A protein surface that sets exposed hydrocarbon beside positive charge asks for two kinds of chemistry at once. Nonpolar side chains favor shelter from water, while arginine and lysine need either water or polar partners, and a binder must accommodate both on a single face. Such a site, built mostly of loops with a short stretch of strand, was presented by the lipid/polyisoprenoid-binding YceI-like domain-containing protein from Actinoplanes. The binder was a helical miniprotein of 66 residues. All structures and binding changes described here were computed, not measured.

Target sequence: MNTLTEISAGTYRIDAGRSVCRLVATHAFGLKPVTATMSLTGGTVTVAEDPERSIASAELDAASFTTDDPRRDSDIRGRRFLDAANHPEIGFRSTRCRRTPQGWQLSGVLAVRGGSCEVVLDLSPAERFDDGYRLVARCAVDRVAAGVRAGRGIIGRTVHIHLDLHAVPVAAPA

Starting binder sequence: MPKPFKKLLEEIKDFTKEERDEFKEDFLDMFKGYKKKFKENPEDMSKFEKLQLKFMYWFYNKYYKK

Predicted starting complex, target first:
Amino acid sequence: MNTLTEISAGTYRIDAGRSVCRLVATHAFGLKPVTATMSLTGGTVTVAEDPERSIASAELDAASFTTDDPRRDSDIRGRRFLDAANHPEIGFRSTRCRRTPQGWQLSGVLAVRGGSCEVVLDLSPAERFDDGYRLVARCAVDRVAAGVRAGRGIIGRTVHIHLDLHAVPVAAPA
Amino acid sequence: MPKPFKKLLEEIKDFTKEERDEFKEDFLDMFKGYKKKFKENPEDMSKFEKLQLKFMYWFYNKYYKK
Repeated sequence: MNTLTEISAGTYRIDAGRSVCRLVATHAFGLKPVTATMSLTGGTVTVAEDPERSIASAELDAASFTTDDPRRDSDIRGRRFLDAANHPEIGFRSTRCRRTPQGWQLSGVLAVRGGSCEVVLDLSPAERFDDGYRLVARCAVDRVAAGVRAGRGIIGRTVHIHLDLHAVPVAAPA
Repeated sequence: MPKPFKKLLEEIKDFTKEERDEFKEDFLDMFKGYKKKFKENPEDMSKFEKLQLKFMYWFYNKYYKK
């Protein structure tokens, strides 16, 4: 399991069109798992020669939050939860990359709704694709600690996030 | 009592008054909807949703009945 050591050093752009952010939280008193998606608007991964010096950032469109229920989507996008009109961007910026016995972890700050929290991304082994790499990461976020406080008791605090990203090399300027 | 309901009861202990008022509003709205669905279209309710409705009746009777 050598996610970062299997990637050629360099700067990569996240291909938003081929990348997916999937979120799972429990609704209805923590009993009903609900899967949502959110669109990426961009991001960058810089893989260093020393993999522990690698850095990454990513951005999500809060207004793109969607599930199988349009009324819930409107509620979650609204002022009680994401407040997407006033806080349109959800951002991640890494602060540390380290190897563990289980693989690689990328720690960083998640900014949402004007607040922030620390998150740790567990990285799966990268997969080589045509023009770049497929990167898979997982984390869990306490939404109440991050500042998304409404709906306590109805919607669970833990949001499990799965990122399935396609990273393509940054083309050299002409 | 299933673990998710136990977690809910523990979390409620730490609610502020504003959080308790918000939860009551959300709970009563959900309860009304589940009751309506059970009366009108019970075949559309999953086993999971029926368990939730059973819990909501218990919770309502314990904390909100008067």

In the starting model, the target's Phe29 was surrounded by the binder's Leu8, Phe23, Phe27, Met30, Phe55 and Met56, drawn from three helices. The target's Leu31 lay against the binder's Pro4, Phe5, Phe48 and Gln52. Of the target's arginines, Arg80 paired with the binder's Glu22 and Asp26, and Arg152 with its Glu11 and Glu19. Each candidate was compared with the parent sequence, meaning the best design up to that point.

The first candidate changed Asp26 to Glu in the binder's second helix. When this change was modeled, the complex with the target was destabilized. Aspartate had formed a salt bridge with the target's Arg80 and rested against its Ile154, and glutamate, one methylene group longer, did the same. Elsewhere, the binder's Phe55 lost touch with the target's Phe29. The extra length thus found no new partner and may have shifted the fit slightly. The change was not kept.

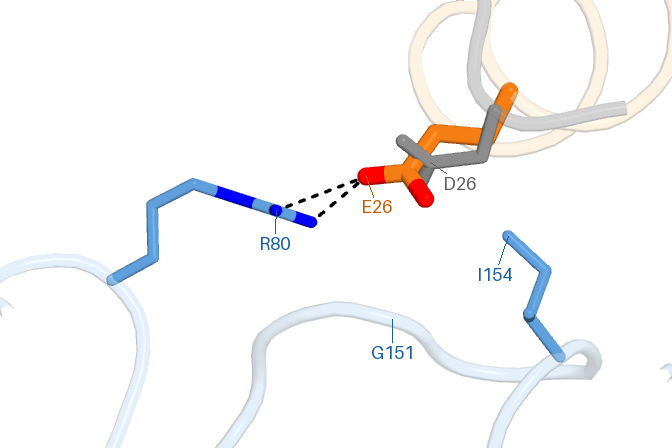
Asp26 to Glu near the target's Arg80, Gly151 and Ile154, with the old side chain in gray, the new one in orange and target residues in blue. In every panel, a dashed line is a polar contact in that particular model; some don't hold up in repeat predictions, and the text doesn't count them.

The next candidate changed Met30 to Ile, farther along that helix. Should this change be adopted, the model predicted, the target would be held about equally tightly. Flexible methionine had reached the target's Ala28, Phe29 and Ile154, whereas the shorter, branched isoleucine met only Ile154. The binder's Gln52 also lost its hydrogen bond to the backbone of the target's Ala28, while its Pro4 gained contact with the target's Gly30. These differences apparently balanced or mattered little, and methionine stayed.

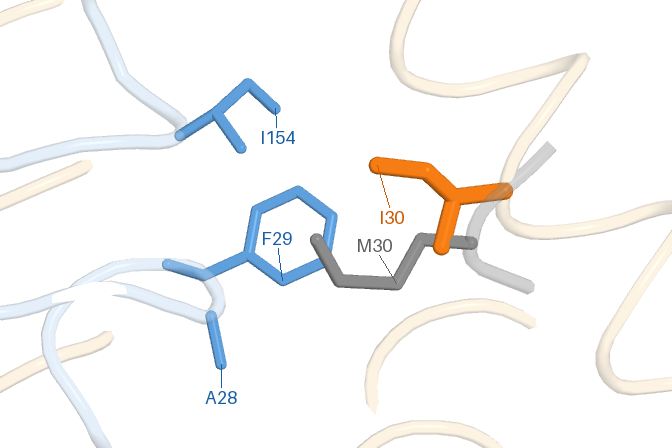
Met30 to Ile, with the target's Ala28, Phe29 and Ile154.

For the Asp26 to Gln variant, the predicted strength of binding shrank. Glutamine still lay against the target's Ile154, but its neutral amide could not form the salt bridge with Arg80. The hydrogen bond from the binder's Gln52 to the target's Ala28 disappeared as well. Loss of charge probably contributed, although it could not be the whole story at this position, since glutamate had kept the charge and also fallen short. Aspartate was retained.

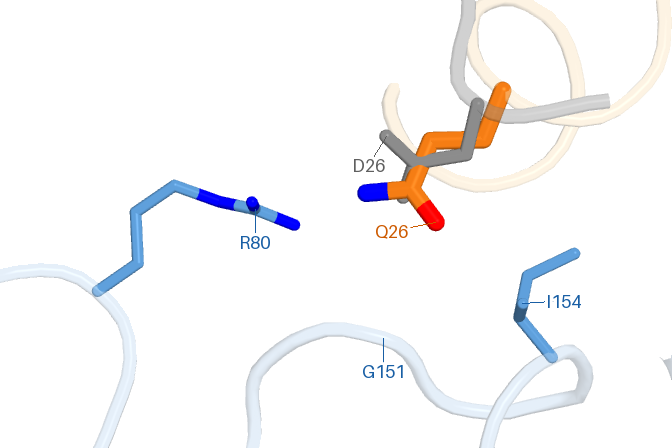
Asp26 to Gln, with the target's Arg80, Gly151 and Ile154.

Another candidate combined Glu11 to Ile, in the first helix, with Phe27 to Trp, in the second. When the pair was modeled, the complex was greatly destabilized, and the binder could no longer be placed reliably. In the parent sequence, Glu11 had paired with the target's Arg152 and Phe27 had lain against the target's Phe29. Isoleucine removed a charge, and the larger indole of tryptophan may have crowded the nonpolar cluster. The two effects could not be separated, and both changes were discarded.

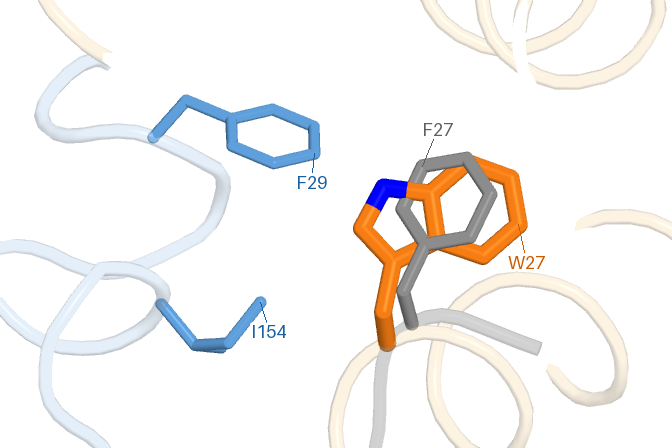
Phe27 to Trp, with the target's Phe29 and Ile154.

Glu22 to Asp and Phe27 to Leu were then made together in the second helix. With both adopted, the target was expected to be held about as tightly as before. Aspartate preserved the salt bridge with the target's Arg80 and the hydrogen bond to the backbone of Gly151, though it no longer reached Ala150. Leucine maintained contact with the target's Phe29, which the binder's Gln52 now also touched. An aromatic ring therefore seemed dispensable at position 27, at least in this pairing. The parent sequence stood.

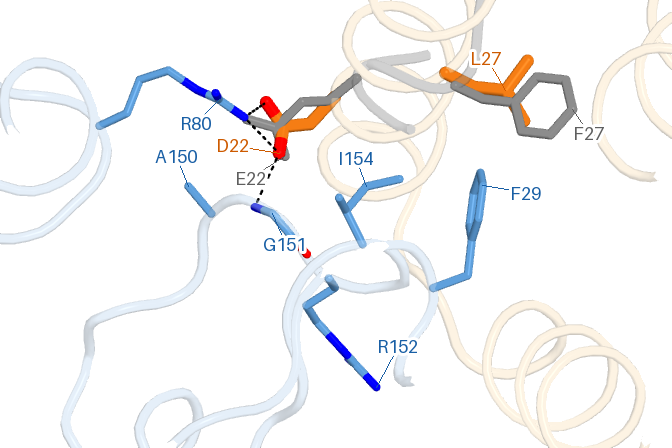
Glu22 to Asp and Phe27 to Leu, with the target's Phe29, Arg80, Ala150, Gly151, Arg152 and Ile154.

For the Glu11 to Asp variant, the computed strength of binding persisted. Glutamate had reached from the first helix to the target's Arg152, but the shorter aspartate made no lasting contact with the target. This salt bridge appeared to be worth little, perhaps because the binder's Glu19 also served that arginine. By inference, loss of the bridge alone was unlikely to explain the earlier result with Ile11 and Trp27. Glutamate was left in place.

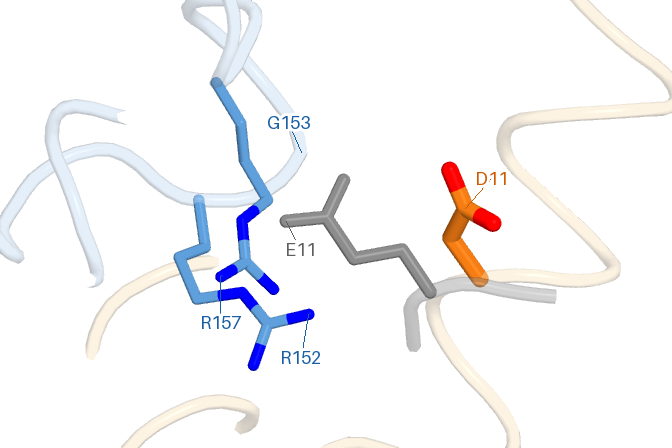
Glu11 to Asp, with the target's Arg152, Gly153 and Arg157.

When Met30 to Leu was modeled, the stability of the complex was essentially unaffected. Leucine kept methionine's contact with the target's Phe29 but gave up Ala28 and Ile154. Isoleucine had kept a different part of the same patch with a similar result, suggesting that position 30 accepted medium-sized nonpolar side chains without demanding one shape. Methionine again remained.

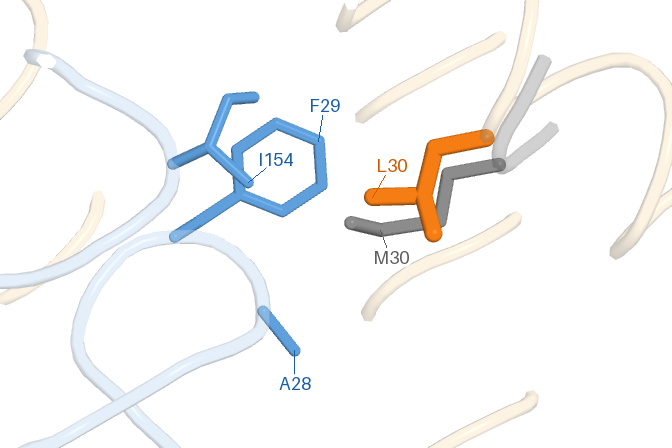
Met30 to Leu, with the target's Ala28, Phe29 and Ile154.

The following candidate changed Pro4 to Tyr in the first helix and Glu19 to Tyr in the second. Should both be adopted, the prediction ran, the target would be held far more weakly. No trustworthy arrangement of the complex emerged. Compact Pro4 had rested on the target's Leu31, while Glu19 had both lain along Arg152 and paired with its charge. Tyrosine added bulk at each site and removed that charge pairing, but neither change could be blamed individually. Neither was kept.

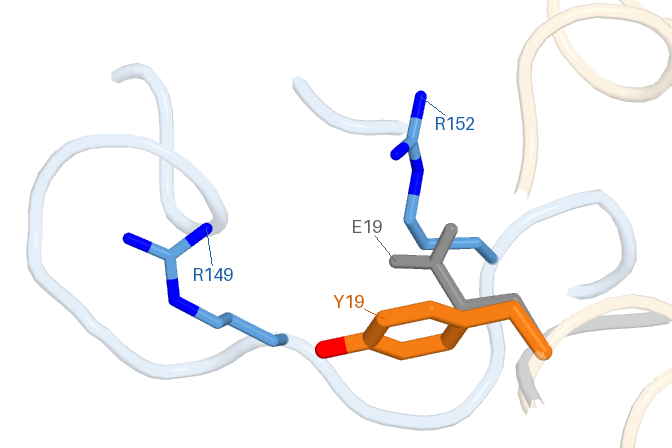
Glu19 to Tyr, laid onto the pose of the parent sequence, with the target's Arg149 and Arg152.

Asp14 to Thr, in the first helix, was next combined with Phe48 to Ile, in the third. For this variant, the predicted strength of binding grew. Aspartate had made no stable contact, and threonine only grazed the target's Arg152. Phenylalanine had covered the target's Leu31 and Lys32 in the strand, whereas isoleucine just brushed Leu31. These sparse contacts did not explain the gain, and its division between the changes was unknown. The candidate became the parent sequence, carrying Thr14 and Ile48 forward.

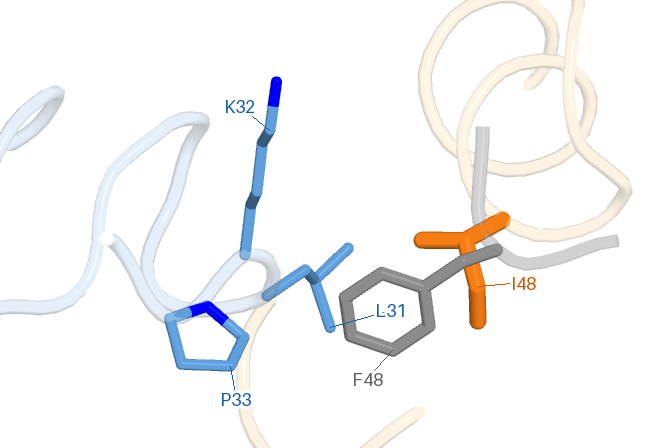
Phe48 to Ile, with the target's Leu31, Lys32 and Pro33.

When Asp26 to Glu was modeled in this new background, the complex was strongly destabilized. Glutamate again reproduced aspartate's salt bridge with the target's Arg80 and its contact with Ile154. The binder's Glu11 gained contact with the target's Arg157, while its Met30 drew away from Ile154. A longer side chain may have disturbed the neighboring fit, but such modest rearrangements hardly accounted for the size of the penalty. Aspartate stayed.

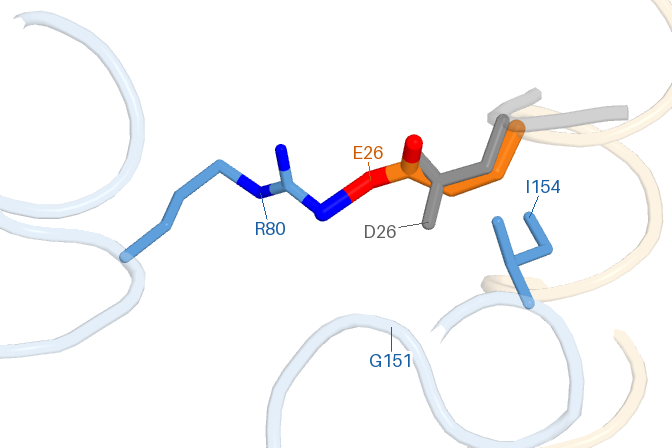
Asp26 to Glu, with the target's Arg80, Gly151 and Ile154.

A further candidate changed Phe15 to Pro in the loop between the binder's first and second helices. Were this change adopted, the target would be held much more weakly, according to the model, which found no dependable position for the binder. Phenylalanine had lain against the target's Arg152, and an aromatic ring suits both the hydrocarbon stem and the flat, charged tip of arginine. Proline removed that ring and also restricted the backbone, so either effect might have been responsible. The change was rejected.

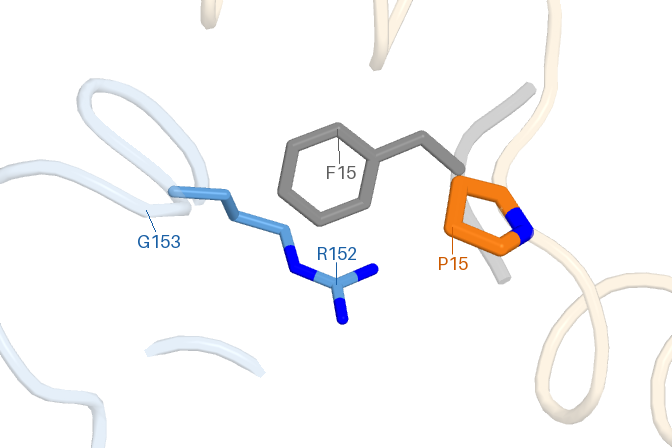
Phe15 to Pro, laid onto the pose of the parent sequence, with the target's Arg152 and Gly153.

For the Phe15 to Gln variant, the predicted strength of binding shrank sharply. Again the binder's placement became uncertain. Glutamine lacks proline's backbone restriction, so the simplest explanation for both results was the missing phenylalanine. Its large nonpolar ring probably supported the target's Arg152, the binder's own fold, or both. Phe15 was retained.

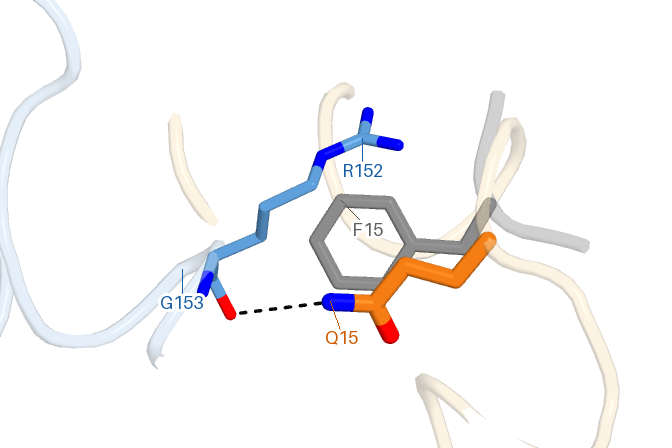
Phe15 to Gln, with the target's Arg152 and Gly153.

When Leu8 to Val was modeled in the first helix, the complex was stabilized. Valine touched the target's Phe29 and Gly153, just as leucine had, so the visible differences lay elsewhere. The binder's Pro4 gained contact with the target's Gly30, its Glu11 settled against Arg152, and its Leu51 reached Leu31. Meanwhile, the binder's Gln52 lost both its hydrogen bond to the target's Ala28 and its contact with Leu31. A smaller side chain plausibly allowed the helices to seat more comfortably. Val8 joined Thr14 and Ile48 in the parent sequence.

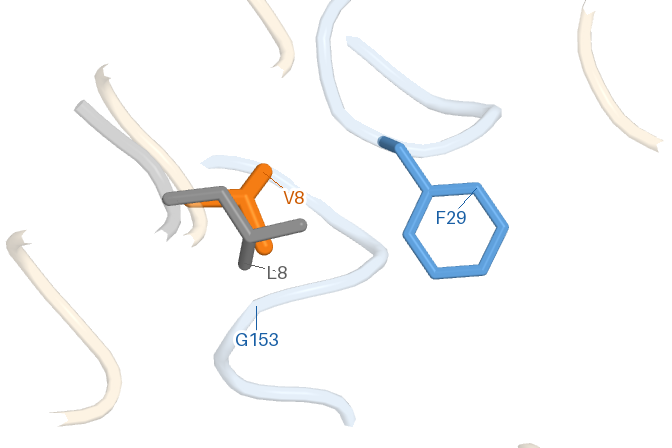
Leu8 to Val, with the target's Phe29 and Gly153.

Asp26 to Glu was then examined alongside Val8. Should it be adopted here, the target was predicted to be held about equally tightly. In this parent sequence, aspartate contacted only the target's Arg80. Glutamate kept that salt bridge and added contact with Ile154, but the binder's Glu22 lost contact with the target's Ala150. The cost of the longer acid evidently depended on its surroundings, yet in no background had it brought a benefit. Aspartate was kept.

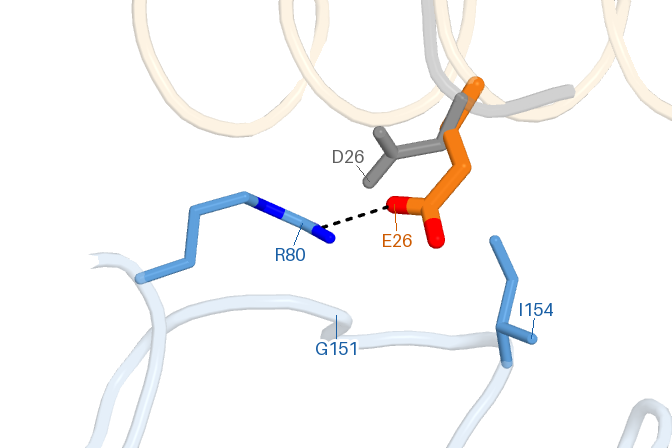
Asp26 to Glu, with the target's Arg80, Gly151 and Ile154.

For the Gln52 to Ile variant, altered in the third helix, the computed strength of binding grew. Glutamine, now without its backbone hydrogen bond, had rested against the target's Ala28 and Phe29. Isoleucine instead spanned Phe29, Leu31 and Lys32, and its hydrocarbon probably suited this largely nonpolar surface better than an amide did. The binder's Glu49 also formed a salt bridge with the target's Lys32, its Glu22 lay closer along Arg80, and its Met30 touched Ala28. In exchange, the binder's Pro4, Val8 and Glu11 gave up close contacts with the target's Gly30, Gly153 and Arg152, respectively. Ile52 was carried into the parent sequence.

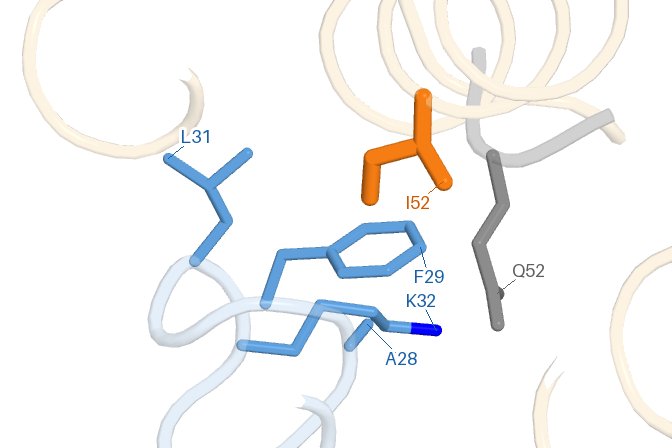
Gln52 to Ile, with the target's Ala28, Phe29, Leu31 and Lys32.

Pro4 to Tyr was next paired with Phe5 to Val in the first helix. When these changes were modeled, the complex was destabilized. Tyrosine met the target's Gly30 instead of Leu31, and valine kept phenylalanine's contact with Leu31 but could not reach Phe29. The binder's Val8 regained the target's Gly153, but its Glu22 lost the hydrogen bond to Gly151 and its Ile52 left Lys32. Poorer coverage of the nonpolar patch was a plausible cause, though the changes were not separated. Because this candidate still docked with Tyr4, it cast some suspicion on Tyr19 in the earlier pair. Neither change was kept.

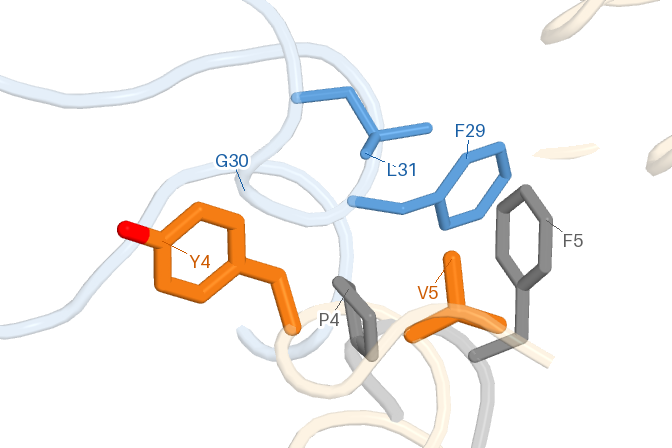
Pro4 to Tyr and Phe5 to Val, with the target's Phe29, Gly30 and Leu31.

The best design therefore carried Leu8 to Val, Asp14 to Thr, Phe48 to Ile and Gln52 to Ile. It was predicted to bind far better than the starting binder, with a confidently modeled interface.

Final binder sequence: MPKPFKKVLEEIKTFTKEERDEFKEDFLDMFKGYKKKFKENPEDMSKIEKLILKFMYWFYNKYYKK

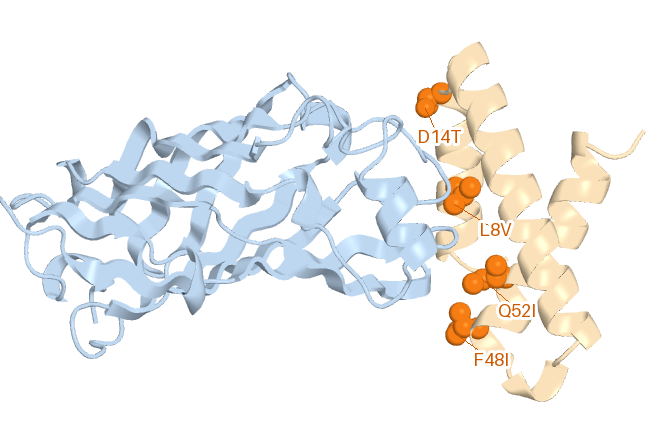
The whole final complex, with the target in pale blue, the binder in pale orange and the side chains that differ from the start as orange spheres.

Taken together, the predictions favored a nonpolar enclosure for the target's Phe29 and Leu31. Binder residues Phe5, Val8, Phe23, Phe27, Met30, Ile52, Phe55 and Met56 surrounded Phe29, while Pro4, Phe5 and Ile52 covered Leu31. Valine was preferred to leucine at position 8 and isoleucine to glutamine at 52, whereas 30, and apparently 27, tolerated other medium-sized nonpolar residues. Thr14 and Ile48 were favored as a pair, for reasons the contacts left unclear.

Around this center, the favored design matched the target's positive charges with acids: Glu22 and Asp26 for Arg80, Glu19 for Arg149 and Arg152, and Glu49 for Lys32. The bridge from Glu11 to Arg152 seemed optional, but the ring of Phe15 beside that arginine appeared essential among the residues tried. The predictions argued against replacing Phe15 with proline or glutamine, and against neutralizing or lengthening Asp26. They also disfavored the paired changes that put bulky aromatic residues at positions 4, 19 or 27, although none of those residues was tested alone.